Interviewer: Which surface does this 66-residue minibinder cover on its target, a putative zinc ribbon domain-containing protein from Pseudomonadota?

The target sequence is: MRPIMSTQHCPSCGSCGFPMQATADFAGGNPNAAFCSTCADANGALKPFDEVLALNADYLAREQRIEPAAAQAMARALLLASPVWQKQGLHH

The starting binder is: SREVEEMKRFLRRLEERAREDPRARGTAKILLRILDISGDVEVVKDLMEKYLPDYSEEIEEFLRRQ

The two are predicted to dock like this:
């Protein structure tokens, strides 16, 4: 039996891999968006990689209490795990 | 794969033992997420060695067994 209230089935952002639980987590508040509101603009278009990297590193440093240098490296690894960034010729 | 699962298990144990070390807990949590998404054991090995210095001895031992 699967709990209906479980968040385990939340779609993941196609850019950063984090779960999109609330409507505001989705780009433009659109539940069909492939990317989260951090990684994409209101129209669902990905922001430039350097901006997405900086925003995700900042989130990791604040939310997970990791040092800024570590947050930068891990945000980069996290993003490059996703095919959308690999297809742009970005490599670890 | 077996290597991915062994590394996830190691990182989960490290996260649990690091209860009073929030930076190590945060690092382990994010490394688990990178591994879940990518399965890239080599990237995660590099990051563990670099960003968990207080746990370097047990990391080196784990990596030697791989």

Designer: It covers a mostly hydrophobic helical patch and the adjoining loops. The binder's second helix lies across target Phe18, Leu60, Met74, Leu78 and Ala81, while its third meets target Ala70 and Ala73. Target Glu67 offers a negative charge. All the structures here come from a model, and every effect on binding is computed from them, not measured.

Interviewer: The first trial pairs Leu31Phe with Ile37Thr in the binder's second helix. What happens?

Designer: Leu31 rests against target Met74, and Ile37 against target Ala81. The pair is predicted to weaken binding, so the starting sequence remains the working design. Both new side chains keep those partners, and the contacts don't explain the loss.

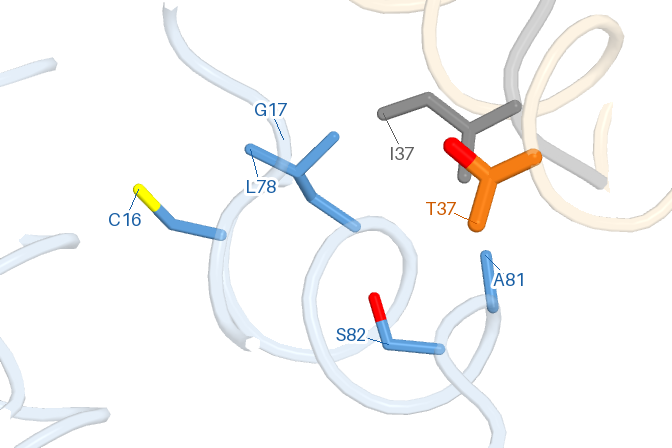
Binder Ile37Thr is shown with target Leu78 and Ala81, with the old side chain gray, the new one orange and target residues blue. Here and below, any dashes link polar atoms that lie close in one sampled model; the description keeps to bonds found in a majority of the models.

Interviewer: What about reversing a charge in that helix with Arg23Glu?

Designer: Arg23 forms a salt bridge with target Glu67. Predicted binding is about the same, and the replacement is not kept. Glu23 sits near the like charge of Glu67 but hydrogen-bonds to its backbone, which may compensate. Binder Ile30 also loses touch with target Gln64.

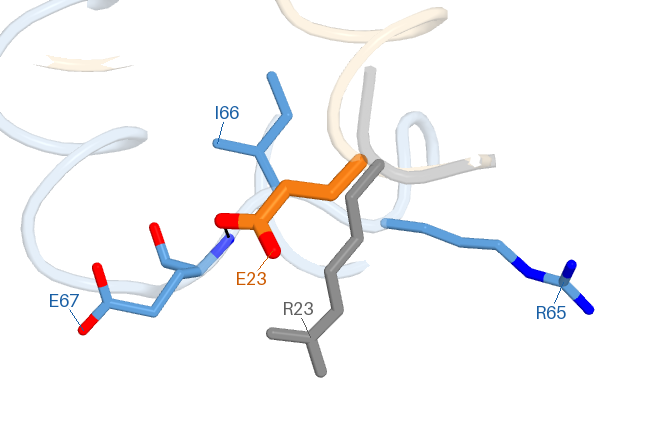
Binder Arg23Glu is shown with target Arg65, Ile66 and Glu67.

Interviewer: And Ile30Val, further along the helix?

Designer: Ile30 lies against target Leu60, Gln64 and Met74. By the model, the variant is about as likely to bind, so Ile30 stays. Valine trades target Gln64 for Ile66, and binder Pro22 picks up target Arg65. The site seems to tolerate a smaller branched side chain.

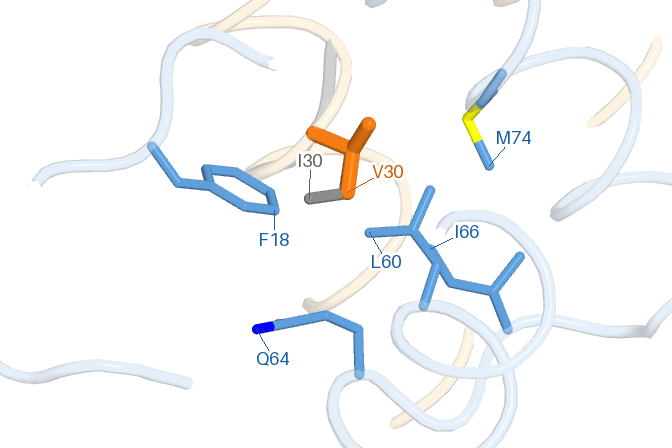
Binder Ile30Val appears with target Leu60, Gln64, Ile66 and Met74.

Interviewer: How does Leu47Glu fare in the third helix?

Designer: Leu47 only grazes target Ala73, Met74 and Ala77. The replacement is predicted to impair binding severely and is dropped. The model cannot place the variant reliably. A charge beside these nonpolar residues is probably costly, and leucine may also support the binder's own fold.

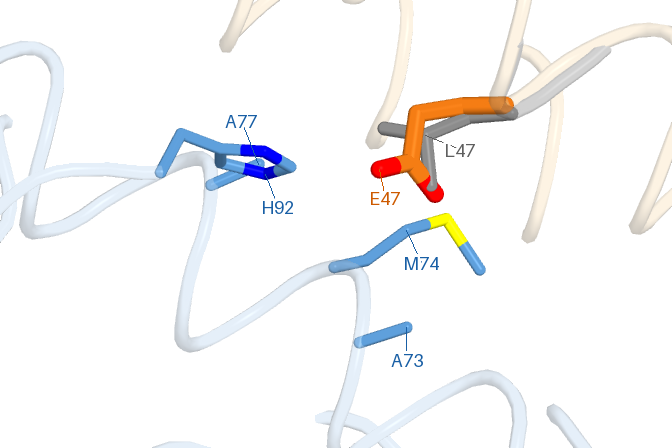
Binder Leu47Glu is overlaid on the earlier pose, with target Ala73, Met74 and Ala77.

Interviewer: What do Leu31Ile and Arg33Glu do together?

Designer: In the second helix, Leu31 contacts target Met74, and Arg33 leans on target Phe18 and Leu78. This variant is expected to be a much weaker binder and is set aside. Ile31 keeps its partner and binder Ile30 gains target Ile66, but Glu33 merely brushes Phe18. Lost packing at position 33 could be responsible, though the trial doesn't separate the replacements.

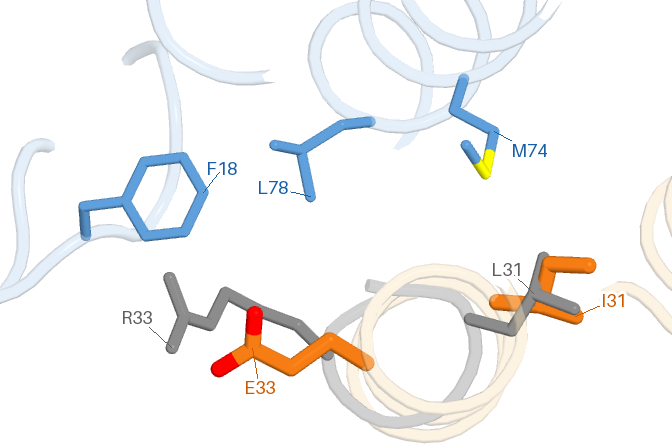
Binder Arg33Glu and Leu31Ile are drawn with target Phe18, Met74 and Leu78.

Interviewer: What about Ile30Thr with Ser38Thr?

Designer: Ile30 touches target Leu60, Gln64 and Met74, while Ser38, two turns along, touches target Ala81. The pair is predicted to strengthen binding and enters the working design. Thr30 keeps Leu60 and Met74, and Thr38 keeps Ala81.

Packing shifts around them. Binder Lys29 gains target Gln64, and binder Ile37 gains target Phe18 and Leu78. Binder Thr27, Arg33 and Ile34 ease away from target Met74, Leu78 and Ala77, respectively. The helix may settle better with less bulk at one position and more at the other, but neither replacement can take the credit alone.

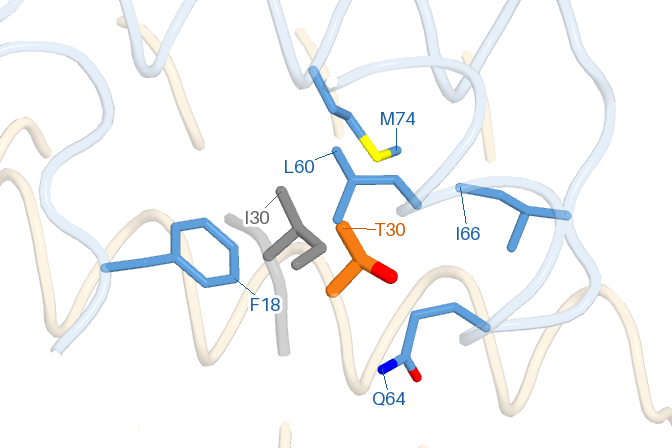
Binder Ile30Thr is shown with target Leu60, Gln64 and Met74.

Interviewer: What does Leu47Arg do?

Designer: Leu47 now sits against target Ala73. Arginine is predicted to diminish binding sharply, so leucine stays. No dependable bound arrangement emerges. Since both charges fare badly, this position probably needs a nonpolar side chain.

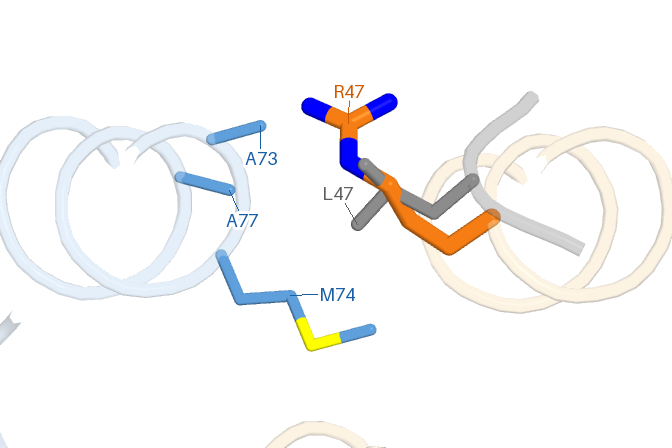
Binder Leu47Arg appears with target Ala73, Met74 and Ala77.

Interviewer: And Gly26His combined with Tyr51Leu?

Designer: Gly26, in the second helix, skims target Gln64 and Ile66. Tyr51, in the third, covers target Ala70, Ala73 and Met74. The model makes this variant far less likely to bind, and it is discarded. Its position on the target is uncertain. Histidine might crowd the target, leucine might cover less than the tyrosine ring, or both.

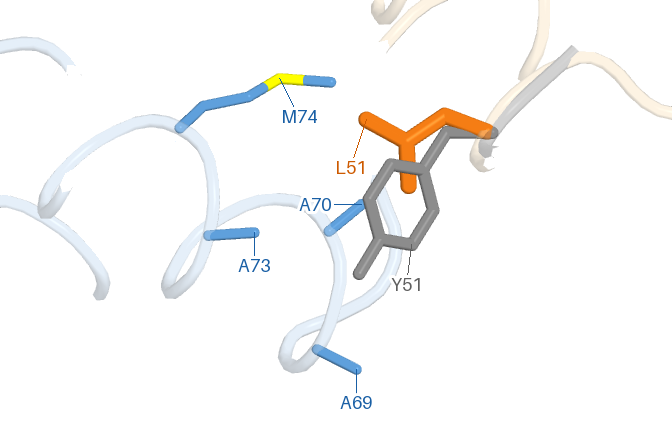
Binder Tyr51Leu is overlaid on the earlier pose, with target Ala69, Ala70, Ala73 and Met74.

Interviewer: How about Thr27Phe with Thr30Gln?

Designer: Thr27 lightly touches target Ile66 and Met74, and Thr30, a turn away, rests on target Leu60 and Met74. A much weaker binder is expected, so both threonines stay. The model finds no convincing placement. Larger side chains may hold the helix off the target, though either replacement could be the cause.

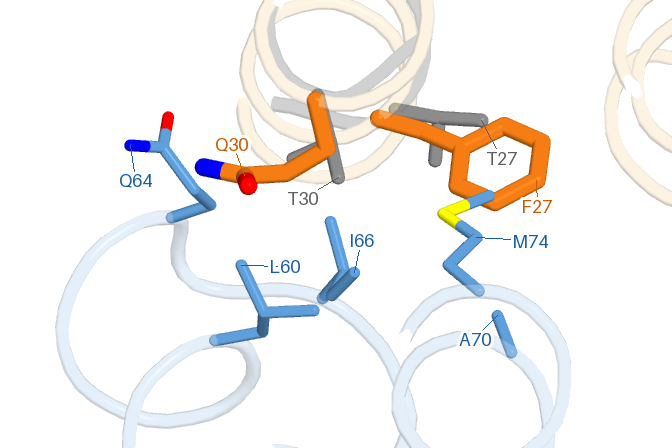
Binder Thr30Gln and Thr27Phe are overlaid on the earlier pose, with target Leu60, Ile66 and Met74.

Interviewer: What does Arg23Glu do in the current working design?

Designer: Arg23 still pairs with target Glu67. The replacement is predicted to leave binding essentially unchanged and is not adopted. Glu23 lies against Glu67 and hydrogen-bonds to its backbone despite their like charges, while binder Thr27 regains target Met74. The salt bridge appears dispensable.

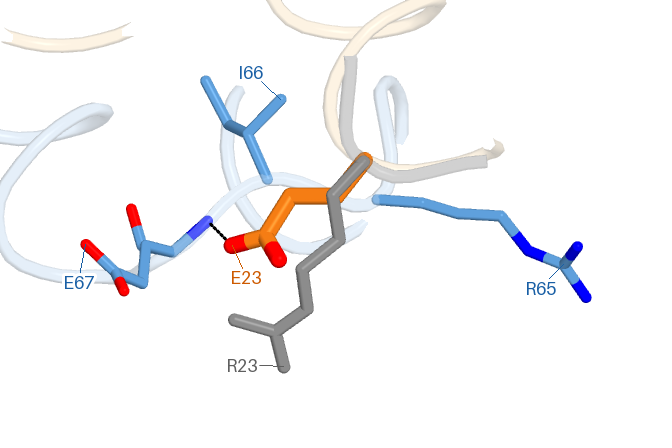
Binder Arg23Glu is drawn with target Arg65, Ile66 and Glu67.

Interviewer: What about Val43Tyr and Tyr51Ile, both in the third helix?

Designer: Val43 just reaches target Ala77, and Tyr51 spans target Ala70, Ala73 and Met74. Together the replacements are predicted to weaken binding greatly, and neither is kept. There is no trustworthy complex to inspect. Both trials that remove Tyr51 fare badly, suggesting its ring matters, but each also adds bulk elsewhere.

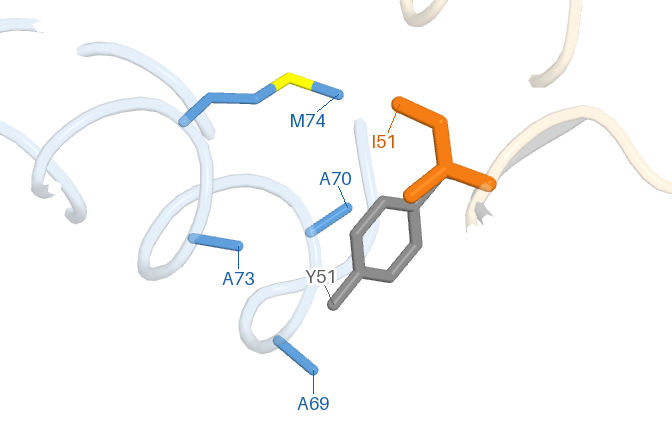
Binder Tyr51Ile is overlaid on the earlier pose, with target Ala70, Ala73 and Met74.

Interviewer: And Asp36Trp in the second helix?

Designer: Asp36 has no consistent partner on the target. The variant is expected to bind about equally well, so aspartate remains. Tryptophan finds no lasting contact either, which probably explains why its large ring adds nothing.

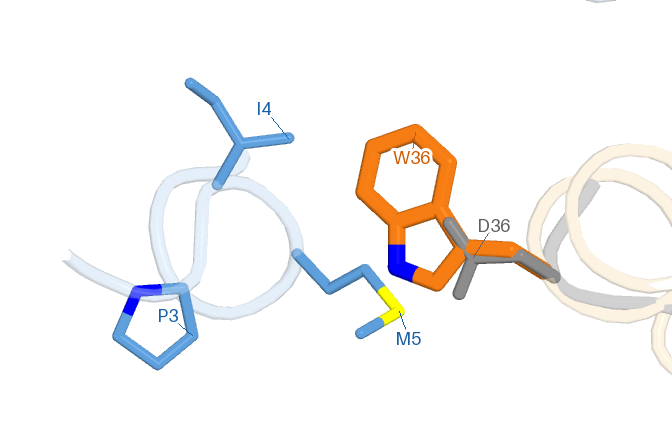
Binder Asp36Trp is shown with target Pro3, Ile4 and Met5.

Interviewer: What happens next door with Ile37Val?

Designer: Ile37 nestles against target Gly17, Phe18 and Leu78. Little change in binding is predicted, and isoleucine stays. Valine retains only Leu78, and binder Lys29 loses target Gln64. However, binder Pro22 and Thr27 gain target Arg65 and Met74, respectively, and binder Arg33 hydrogen-bonds to the backbone of target Cys16. The gains and losses may cancel.

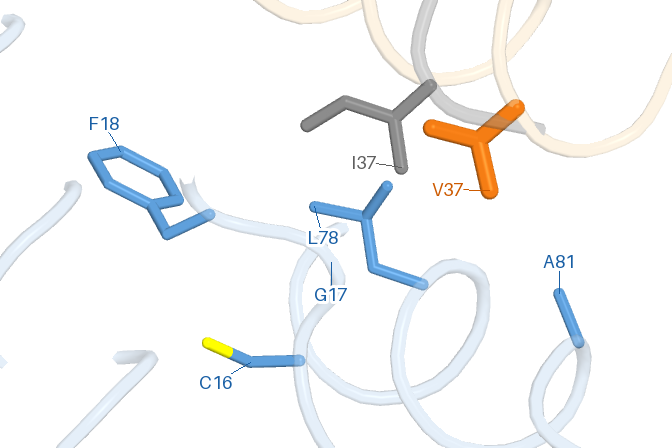
Binder Ile37Val appears with target Cys16, Gly17, Phe18 and Leu78.

Interviewer: How does Arg33Tyr fare?

Designer: Arg33 lies against target Phe18. Tyrosine is predicted to boost binding and joins the working design. It keeps the same partner, while binder Lys29 loses target Gln64. An aromatic ring may suit phenylalanine better than a flexible, charged chain does, although the contacts alone don't account for the gain.

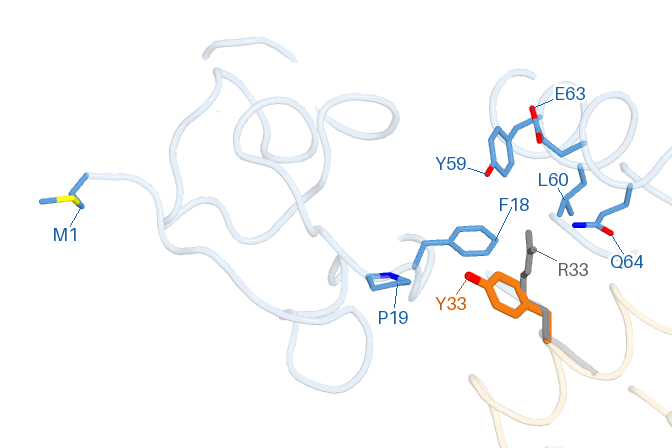
Binder Arg33Tyr is drawn with target Phe18, Pro19, Tyr59 and Leu60.

Interviewer: What about Arg23Lys?

Designer: Arg23 makes its salt bridge to target Glu67. By the model, the lysine variant is about as likely to bind, and it is not carried forward. Lysine preserves both the packing and the salt bridge, so the two positive side chains seem interchangeable here.

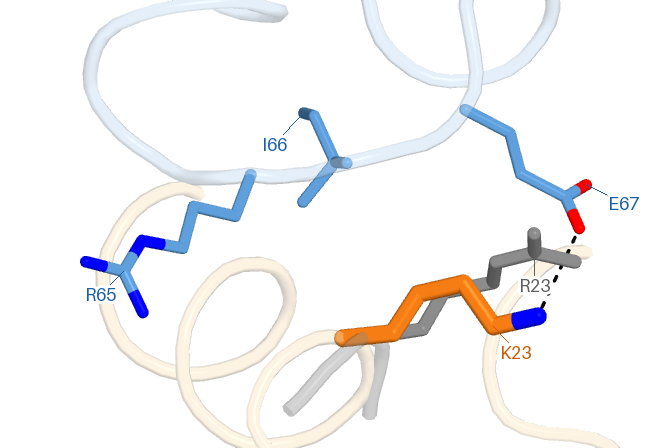
Binder Arg23Lys is shown with target Arg65, Ile66 and Glu67.

Interviewer: And Gly26Leu?

Designer: Gly26 makes only glancing contact with target Gln64 and Ile66. Leucine is predicted to impair binding heavily, so glycine is retained. The binder can no longer be positioned with confidence. Glycine has no side chain and probably lets the helix approach the target's loop closely, which also fits the earlier trial containing Gly26His.

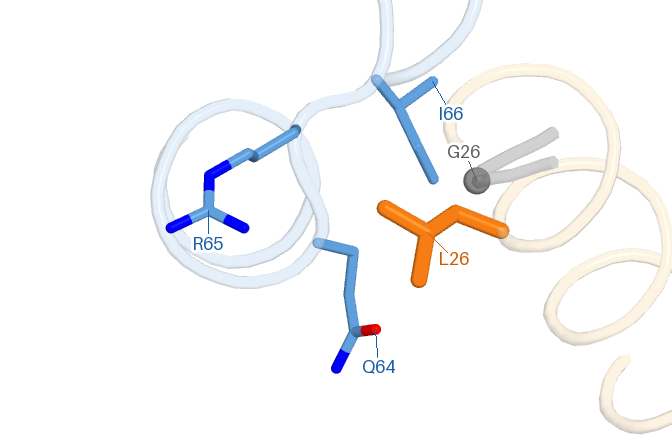
Binder Gly26Leu appears with target Gln64, Arg65 and Ile66.

Interviewer: What do Ile34Ala and Thr38Gln do in the second helix?

Designer: Ile34 presses on target Met74 and Leu78, and Thr38 on target Leu78 and Ala81. This pair is predicted to diminish binding greatly and is dropped. The model settles on no reliable arrangement. Alanine may leave a hollow over the hydrophobic patch, or glutamine may be too long for its site.

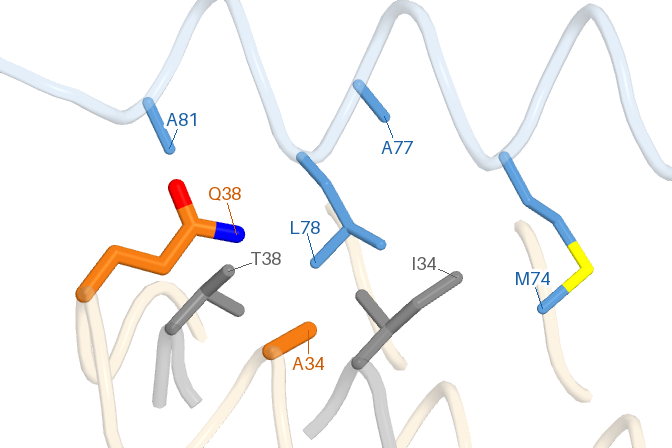
Binder Thr38Gln and Ile34Ala are drawn with target Met74, Leu78 and Ala81.

Interviewer: How about Ile34Val?

Designer: Ile34 again starts against target Met74 and Leu78. The variant is expected to be a stronger binder and becomes the working design. Valine keeps both partners, so the contacts offer no clear explanation. Being one carbon smaller, it may fit more comfortably while still covering surface that alanine could not.

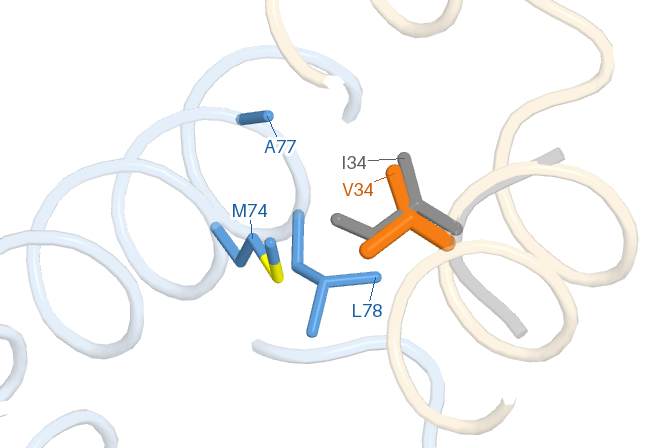
Binder Ile34Val is shown with target Met74, Ala77 and Leu78.

Interviewer: What does Arg23Ala do?

Designer: Arg23 lies along target Glu67 and pairs with its charge. Binding is predicted to stay about level, and arginine remains. Alanine gives up the salt bridge and only brushes target Arg65 and Ile66, suggesting that the charge pair contributes little overall.

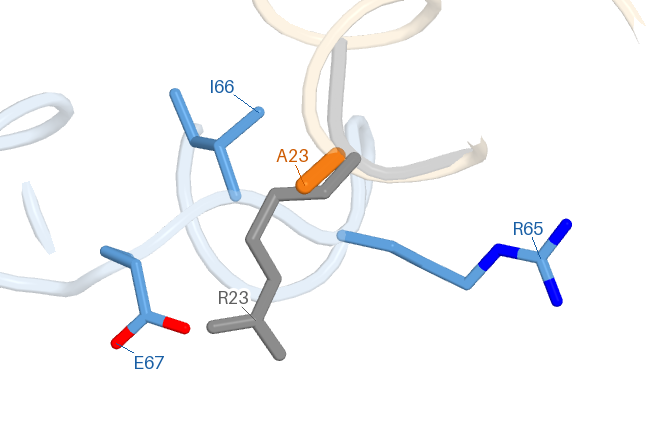
Binder Arg23Ala appears with target Arg65, Ile66 and Glu67.

Interviewer: Which design comes out best overall?

Designer: The one carrying Ile30Thr, Arg33Tyr, Ile34Val and Ser38Thr. It is expected to be a much stronger binder than the starting design, and its interface is modelled with confidence.

Its sequence is: SREVEEMKRFLRRLEERAREDPRARGTAKTLLYVLDITGDVEVVKDLMEKYLPDYSEEIEEFLRRQ

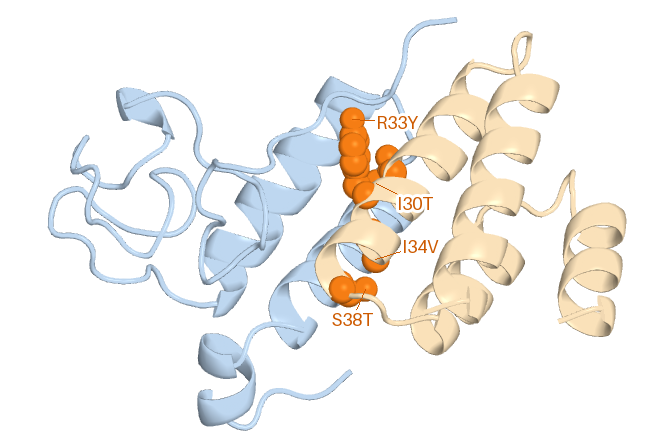
The whole final complex is shown with the target pale blue, the binder pale orange and the side chains that differ from the start as orange spheres.

Interviewer: So what does this target want from a binder?

Designer: The predictions favor compact, uncharged side chains over the hydrophobic patch around target Met74 and Leu78. On the binder's second helix, Thr30 meets target Leu60, Ile66 and Met74, Leu31 adds to the cover of Met74, and Val34 bridges Met74 and Leu78. Binder Ile37 reaches target Gly17, Phe18 and Leu78, though valine serves about as well, and binder Thr38 meets target Leu78 and Ala81. The two threonines are supported only as a pair. Tyrosine is favored at binder position 33, although it is not among the final design's main contacts.

On the third helix, the predictions favor nonpolar Leu47 against target Ala73 and probably the broad ring of Tyr51 across target Ala69, Ala70, Ala73 and Met74. Binder position 23 accepts either charge or alanine, and position 36 gains nothing from tryptophan.

The clearest things to avoid, by the model, are a charge at binder position 47 and bulk in place of Gly26, which shows that even a light contact can mark a demanding position. The paired trials also caution, less specifically, against enlarging binder positions 27, 30 and 43, replacing Leu31 or Tyr51, or using glutamate at 33, alanine at 34 or glutamine at 38.